# A helical minibinder against an archaeal DUF3368 protein

Our target is an archaeal DUF3368 domain-containing protein, or possibly one domain of it: MPVIDASVLIVSGKSGRLALLKELFGSVTVSKEVRDEALRKPGSAEAIALENAVKENWVVVKGTSPPDGTLGKGESSSISLAIQEKDILIIDDRKVAFVASTMGMECRGTPYLLFLGLKRGIIRDRKETIELLAVFVANGLYLSSDVIAEFYALLERM

We start from this 90-residue minibinder: MEEEEEELEEKWEILASGVAFLKELREEARDYPNDKTMRKNYIDLAINLLEQIEEVIEELPDDFEDDEYEEIREEAEDLLEEYEEERKKR

Predicted complex (target, then binder):
């Protein structure tokens, strides 16, 4: 199962689009630490969306071995879970993604999810894809220039 | 030497793609004349992209003689000026 980091859950939940993960992957997994971080604000849109997704059994909460490093608890647990799952890690933090990639893990960010949604017909067209990116940024997604450029290059090749 | 040239080429490509995307964001925002939330979202994304592009421009050498790069740089600077008022509000 694809492993989802806390920032991805929070941004997609705030944006009303947590279900995009279900449509892309069927089911996804998060660590207990990541779940706790995403539920930190009770009654929030992201907390409600995550609680429903867990109740509906398409977000699966799993425990992991304690991480050895000094990364944040959520970040270390996401890496450990991705190793355990032998699957992709969905994460937007570039420092954590770099650490994970040095361990041979496949890492993709939120912009890649939007591109994949467009490619699979879950997102209707280029306009809706860009619109959703703008909504995610408004809800806390941070993008570096190279990530934005890569996203645009992917759209141009379609 | 070759590693530095490759890094410069990547920065040029980031700049070119960023400028092209920014122009598209500007056009897309025009589709929402009565939706202040969506117009704000597009402007915020454009400003975020401009902030990153500005950093890339500062890392590029001033003495690079390439008409394509100079054109892209000028377009980026024009876009920075166009959004100046919105950037001050942030």

The site consists of two helical stretches of the target, Arg126 to Ala138 and Ser145 to Glu156, and the loop between them. Its middle is hydrophobic, with Ile130, Leu133, Val137, Ile148, Phe151 and Tyr152. The binder covers it with Phe21 from helix 1 and Leu45 and Leu49 from helix 2.

Every structure and every effect on binding here is a computational prediction, not a measurement. We compare each candidate with the reference, the best design up to that point. Mutations are always in the binder.

## Helix 1 and the rim of the site

We begin with Ser17→Leu in helix 1, and predicted binding is improved. The serine touches only the target's Ala149, while leucine extends to Ala153 as well. Alanines leave an open, nonpolar patch on a helix, which a larger hydrophobic side chain can plausibly cover better. This candidate becomes the reference.

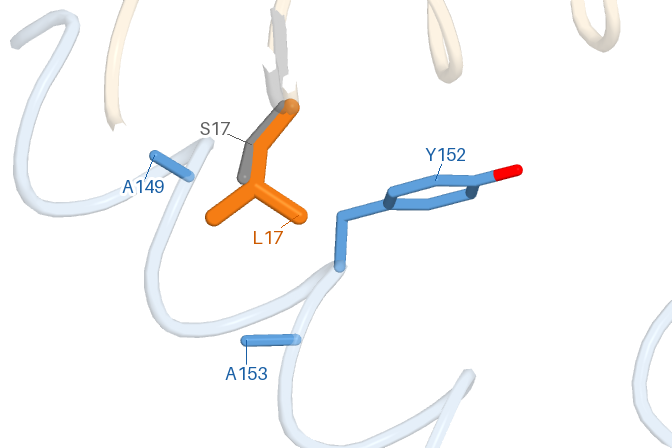
Ser17→Leu, with the old side chain in gray, the new one in orange, and the target's Ala149, Tyr152 and Ala153 in blue. Only one of the repeated predictions is pictured each time, with dashes for its possible hydrogen bonds; the text counts only contacts that most of the models share.

Next is Asn41→Ile in helix 2, which ranks lower. Isoleucine keeps the asparagine's contact with the target's Ala134 and adds Val135 and Ala138. However, the binder's Tyr32, Met38 and Tyr42 each lose a contact, so the local gain may come at the neighbours' expense. We keep Asn41.

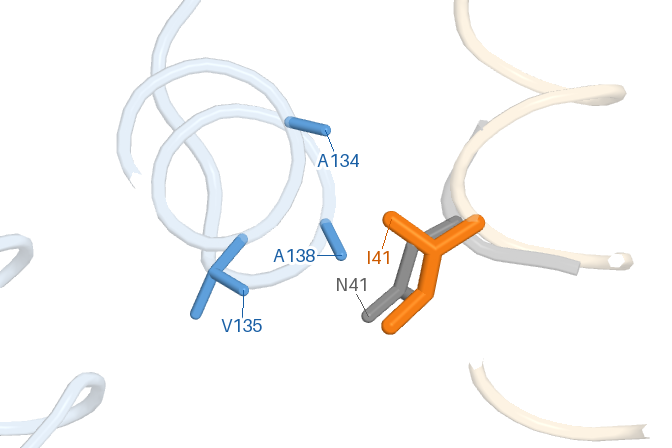
Asn41→Ile beside the target's Ala134, Val135 and Ala138.

With Gly18→Val in helix 1, predicted binding is essentially unchanged. Glycine makes no lasting contact, whereas valine reaches the target's Ser145. Other contacts are traded, with the binder's Phe21 slipping away from the target's Leu133 and Phe151. Gains and losses may cancel, and the reference stays.

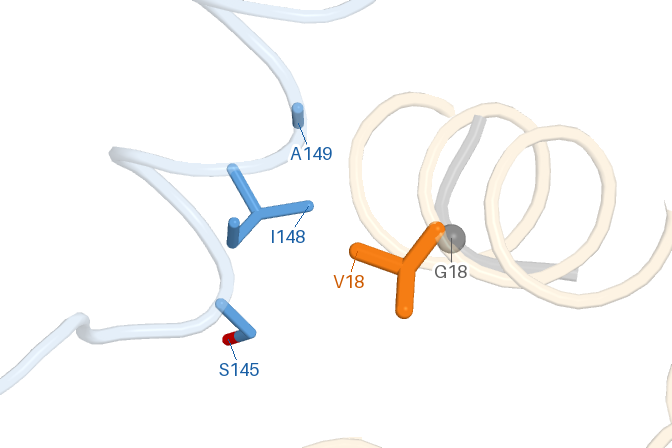
Gly18→Val near the target's Ser145, Ile148 and Ala149.

Ala20→Leu, also in helix 1, underperforms in silico. Both side chains lie against the target's Tyr152, so the extra bulk finds no new partner. Farther away, the binder's Gln52 loses a hydrogen bond to the backbone of the target's Ser145. Leucine may be nudging the binder out of position, and we retain alanine.

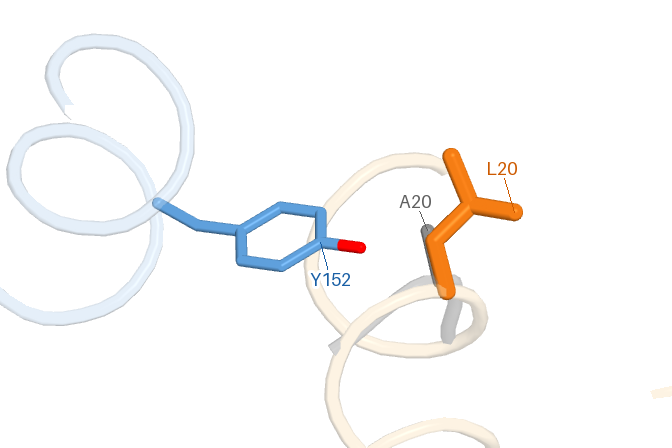
Ala20→Leu against the target's Tyr152.

The helix 1 pair Ile14→Met/Phe21→Val is predicted to be very harmful. Isoleucine rests on the target's Ser145, Asp146 and Ala149, but methionine only grazes Ser145. Phenylalanine spans Ile130, Leu133, Ile148, Phe151 and Tyr152, while valine reaches just Ile148 and Ala149. A hollowed-out centre is a likely cause, though we cannot separate the two mutations. Neither is kept.

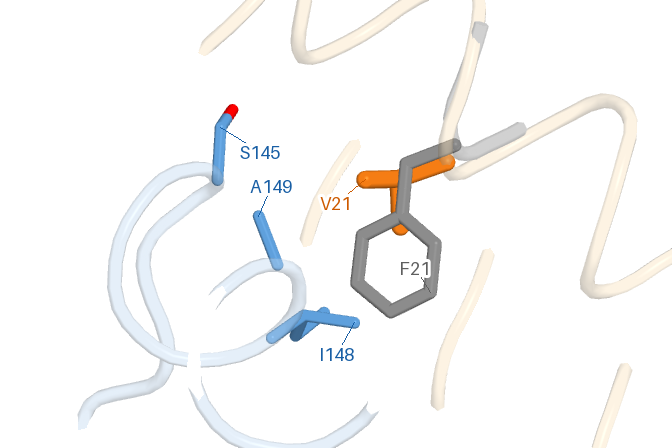
Phe21→Val with the target's Ser145, Ile148 and Ala149, the old binder superimposed on the new pose.

## The hydrophobic centre and the target's loop

Gly18→Val/Leu45→Phe, one mutation in each helix, outperforms the reference in silico. Phenylalanine keeps the leucine's contacts with the target's Leu133, Ala134 and Val137 and adds Ile148, bridging both target helices. Val18 now meets Ala149 as well as Ser145. Since valine alone makes no appreciable difference, the gain probably comes from the ring filling this nonpolar space, perhaps with the valine's help. Both mutations go forward.

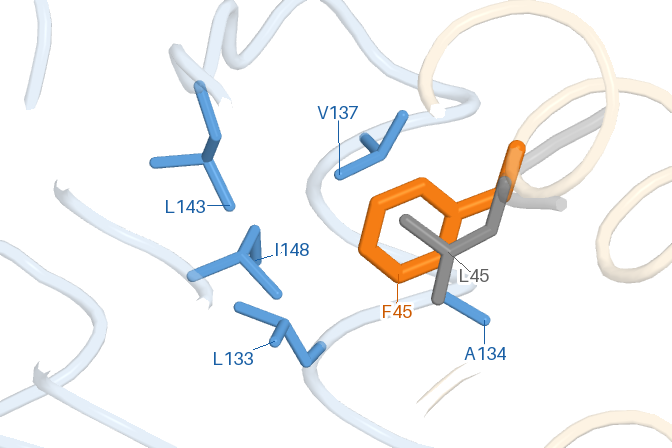
Leu45→Phe among the target's Leu133, Ala134, Val137, Leu143 and Ile148.

One turn along helix 2, Leu49→Tyr ranks far lower. Leucine sits against the target's Ile148, but with tyrosine the complex cannot be modelled reliably, so there are no new contacts to interpret. A long ring with a polar tip may simply not fit here. Leu49 stays.

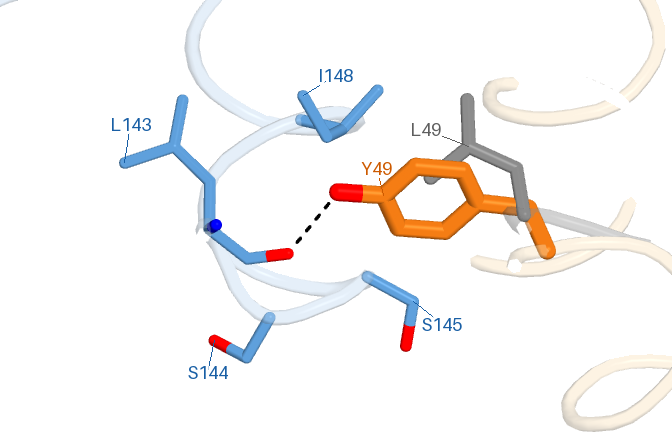
Leu49→Tyr near the target's Leu143, Ser144, Ser145 and Ile148.

For Phe21→Tyr/Asn48→Gln, in helices 1 and 2, predicted binding is sharply reduced. Tyrosine keeps the ring's contacts with the target's Ile130, Ile148 and Tyr152 and picks up Leu133 and Phe151. Where asparagine hardly reaches Leu143, glutamine hydrogen-bonds to its backbone and touches Tyr142. These contacts do not explain the drop. Burying a hydroxyl among hydrophobic residues is one possible cost, but the mutations are not tested separately, and we discard both.

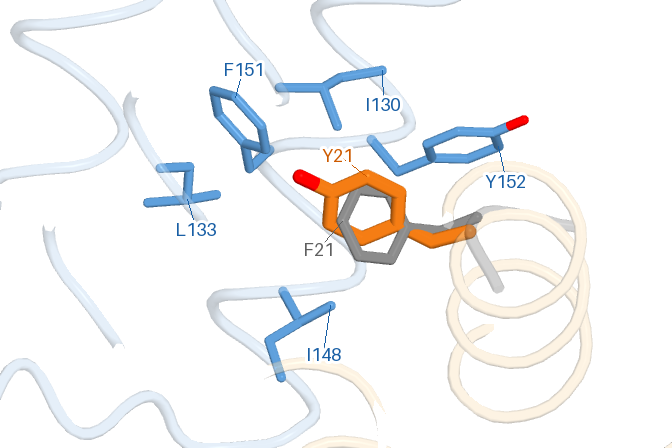
Phe21→Tyr among the target's Ile130, Leu133, Ile148, Phe151 and Tyr152.

Leu17→Met/Asn48→His, again spanning both helices, is predicted to be harmless but no real help. Methionine covers the target's Ala149 and Ala153, just as leucine does. Histidine makes the same loop contacts as glutamine, which points tentatively to Tyr21 as the previous candidate's problem. Meanwhile, the binder's Gln52 gives up its own hydrogen bond to Leu143, and Phe45 loses Ile148. This looks like an even exchange, and the reference holds.

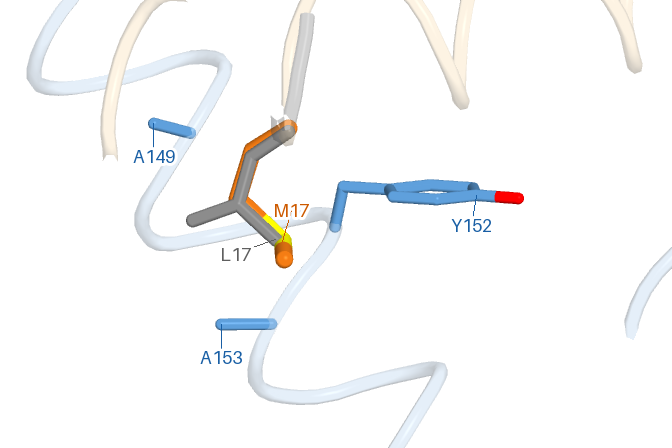
Leu17→Met beside the target's Ala149, Tyr152 and Ala153.

## Around the target's Ile130, Glu131 and Tyr152

Tyr32→Leu/Tyr42→Glu, in the binder's loop and helix 2, underperforms badly in silico. In the reference, Tyr32 touches the target's Lys127 and hydrogen-bonds to Glu131, while Tyr42 lies over Glu131 and Ala134. The candidate has no trustworthy placement on the target. Leucine cannot make that hydrogen bond, and glutamate would bring a negative charge near Glu131, so either could contribute. Both tyrosines remain.

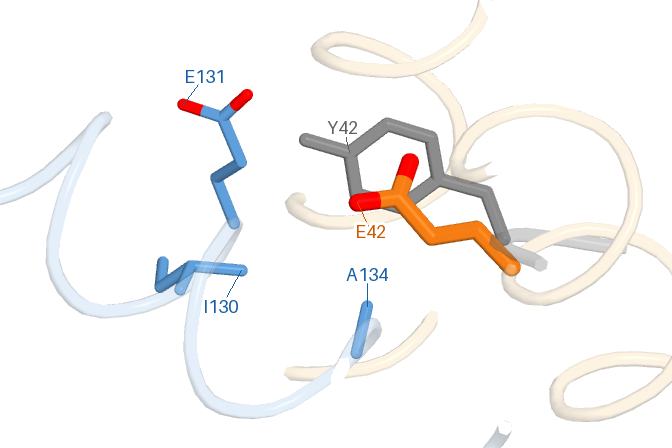
Tyr42→Glu near the target's Ile130, Glu131 and Ala134, the candidate superimposed on the reference pose.

Now consider Glu28→Ala/Val56→Leu, in helices 1 and 2, which ranks higher. Glutamate lies against the target's Lys127 and Ile130, and valine brushes Ser145, yet neither replacement keeps a persistent target contact. The binder's Val18 does gain Ile148, but the contacts offer little explanation. Removing a charge from beside Ile130 could help, as could the preference of alanine and leucine for helices. We adopt the pair without crediting either alone.

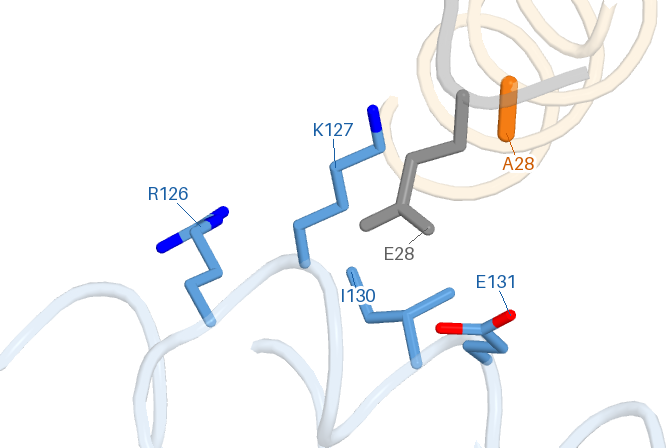
Glu28→Ala near the target's Arg126, Lys127, Ile130 and Glu131.

Predicted binding is greatly reduced by Phe21→Tyr/Leu25→Phe in helix 1. In the reference, Phe21 is surrounded by the target's Ile130, Ile148, Phe151 and Tyr152, and Leu25 only skims Ile130. With both enlarged, no dependable binding arrangement emerges. Crowding or a buried hydroxyl could be responsible, though Tyr21 again comes with a second mutation. The reference stands.

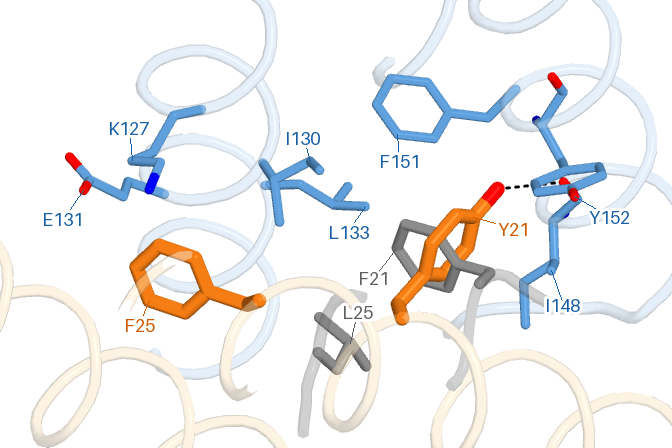
Phe21→Tyr/Leu25→Phe with target residues including Ile130, Leu133, Ile148, Phe151 and Tyr152.

Ala20→Gly in helix 1 leaves predicted binding about unchanged. The methyl group's contact with the target's Tyr152 gives way to a hydrogen bond from the binder's backbone, and the binder's Leu17 now touches that tyrosine too. Together with the leucine result, this suggests that position 20 mainly needs to be small. We stay with alanine.

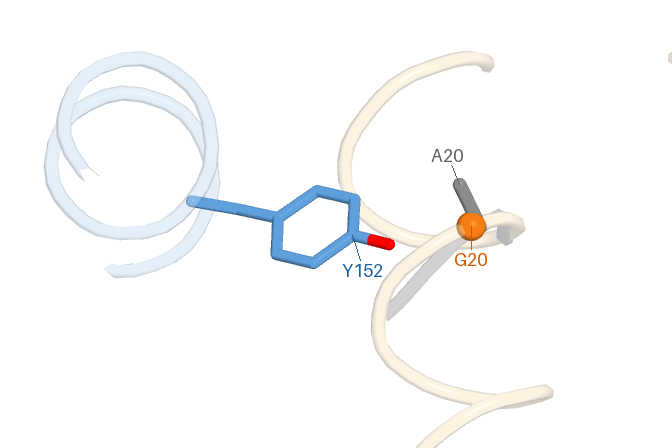
Ala20→Gly beside the target's Tyr152.

## The binder's aromatic side chains and their neighbours

Phe21→Arg/Asn41→Gln, in helices 1 and 2, ranks far below the reference. The binder adopts a different pose altogether. Position 21 leaves its hydrophobic pocket for the target's Tyr142, and position 41 moves from Ala138 to Tyr152. A charge is costly to bury, which could explain the rearrangement, although the glutamine's share is unknown. We keep neither.

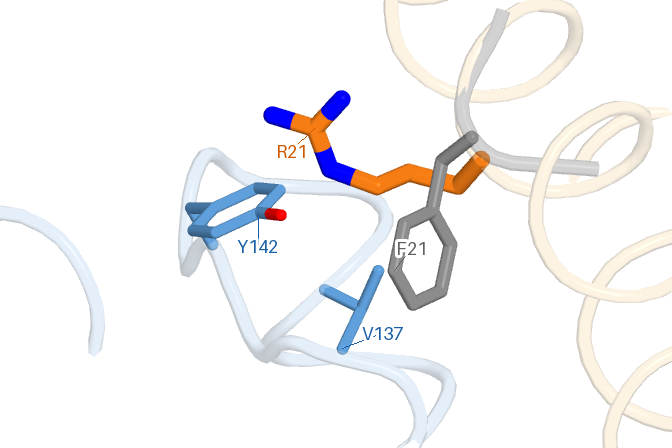
Phe21→Arg with the target's Val137 and Tyr142, the old binder superimposed on the new pose.

In helix 2, Tyr42→Ala/Phe45→Gln is predicted to be harmful. Alanine loses the tyrosine's contacts with the target's Glu131 and Ala134 and only just reaches Ala138. Glutamine keeps Val137 but abandons Leu133, Ala134 and Ile148, instead touching Tyr142 and hydrogen-bonding to the backbone of Leu141. The pose shifts, and the new polar contact apparently cannot make up for two missing rings. The reference is retained.

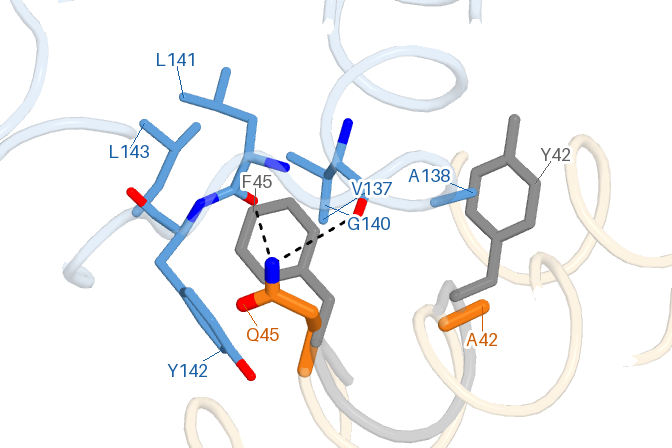
Tyr42→Ala/Phe45→Gln with target residues including Val137, Ala138, Leu141 and Tyr142, the old binder superimposed on the new pose.

Phe45→Tyr/Gln52→Phe, also in helix 2, strongly underperforms in silico. In the reference, Phe45 fills the nonpolar space between the target's helices, and Gln52 hydrogen-bonds to the backbone of the target's Leu143 and Ser145. The candidate's position is too uncertain to read contacts from. It would put a hydroxyl into a hydrophobic pocket and remove those hydrogen bonds, and either might be costly. It is not carried forward.

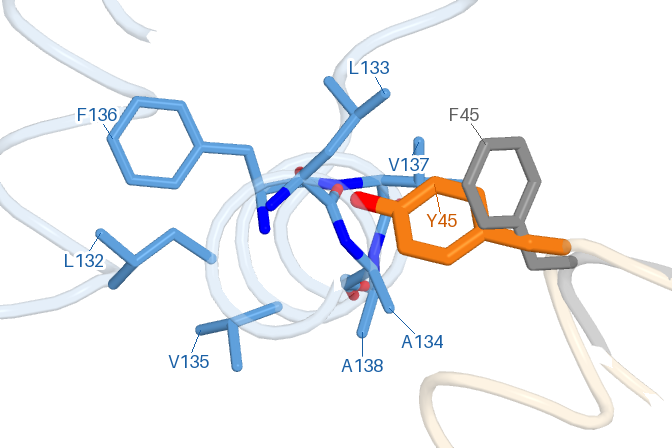
Phe45→Tyr beside the target's helix from Leu132 to Ala138, the candidate superimposed on the reference pose.

## What this target wants from a binder

The best design overall carries Ser17→Leu/Gly18→Val/Glu28→Ala/Leu45→Phe/Val56→Leu. It ranks far higher than the start, and its interface is predicted with confidence.

Its sequence is: MEEEEEELEEKWEILALVVAFLKELREAARDYPNDKTMRKNYIDFAINLLEQIEELIEELPDDFEDDEYEEIREEAEDLLEEYEEERKKR

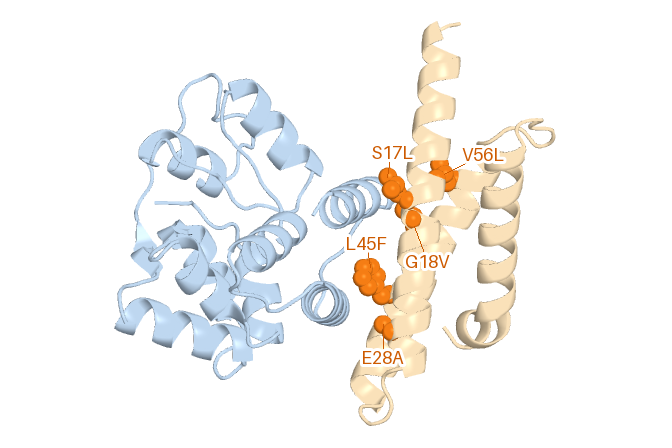
The whole final complex, with the target in pale blue, the binder in pale orange, and side chains that differ from the start as orange spheres.

The predictions favor a hydrophobic centre built on the binder's Phe21 and Phe45, with Leu49 alongside, all meeting at the target's Ile148. Along helix 1, they favor nonpolar cover for the target's Ala149 from Ile14, Leu17 and Val18, and a small residue at position 20 facing Tyr152.

At the edges, the favored design keeps polar partners. The binder's Glu24 forms a salt bridge with Arg126 and a hydrogen bond to Tyr152, though it is never varied. The binder's Tyr32 and Tyr42 meet Glu131, and its Gln52 hydrogen-bonds to the target's backbone. Alanine at 28 and leucine at 56 are favored as a pair, without steady contacts of their own.

The predictions disfavor leucine at 20, isoleucine at 41 and tyrosine at 49. They also disfavor every candidate that replaces a central phenylalanine, even with tyrosine, or removes Tyr42, although those changes always come in pairs. Extra contacts alone are a poor guide here, and the modelled gains seem to depend on filling nonpolar space while leaving the surrounding interface well seated.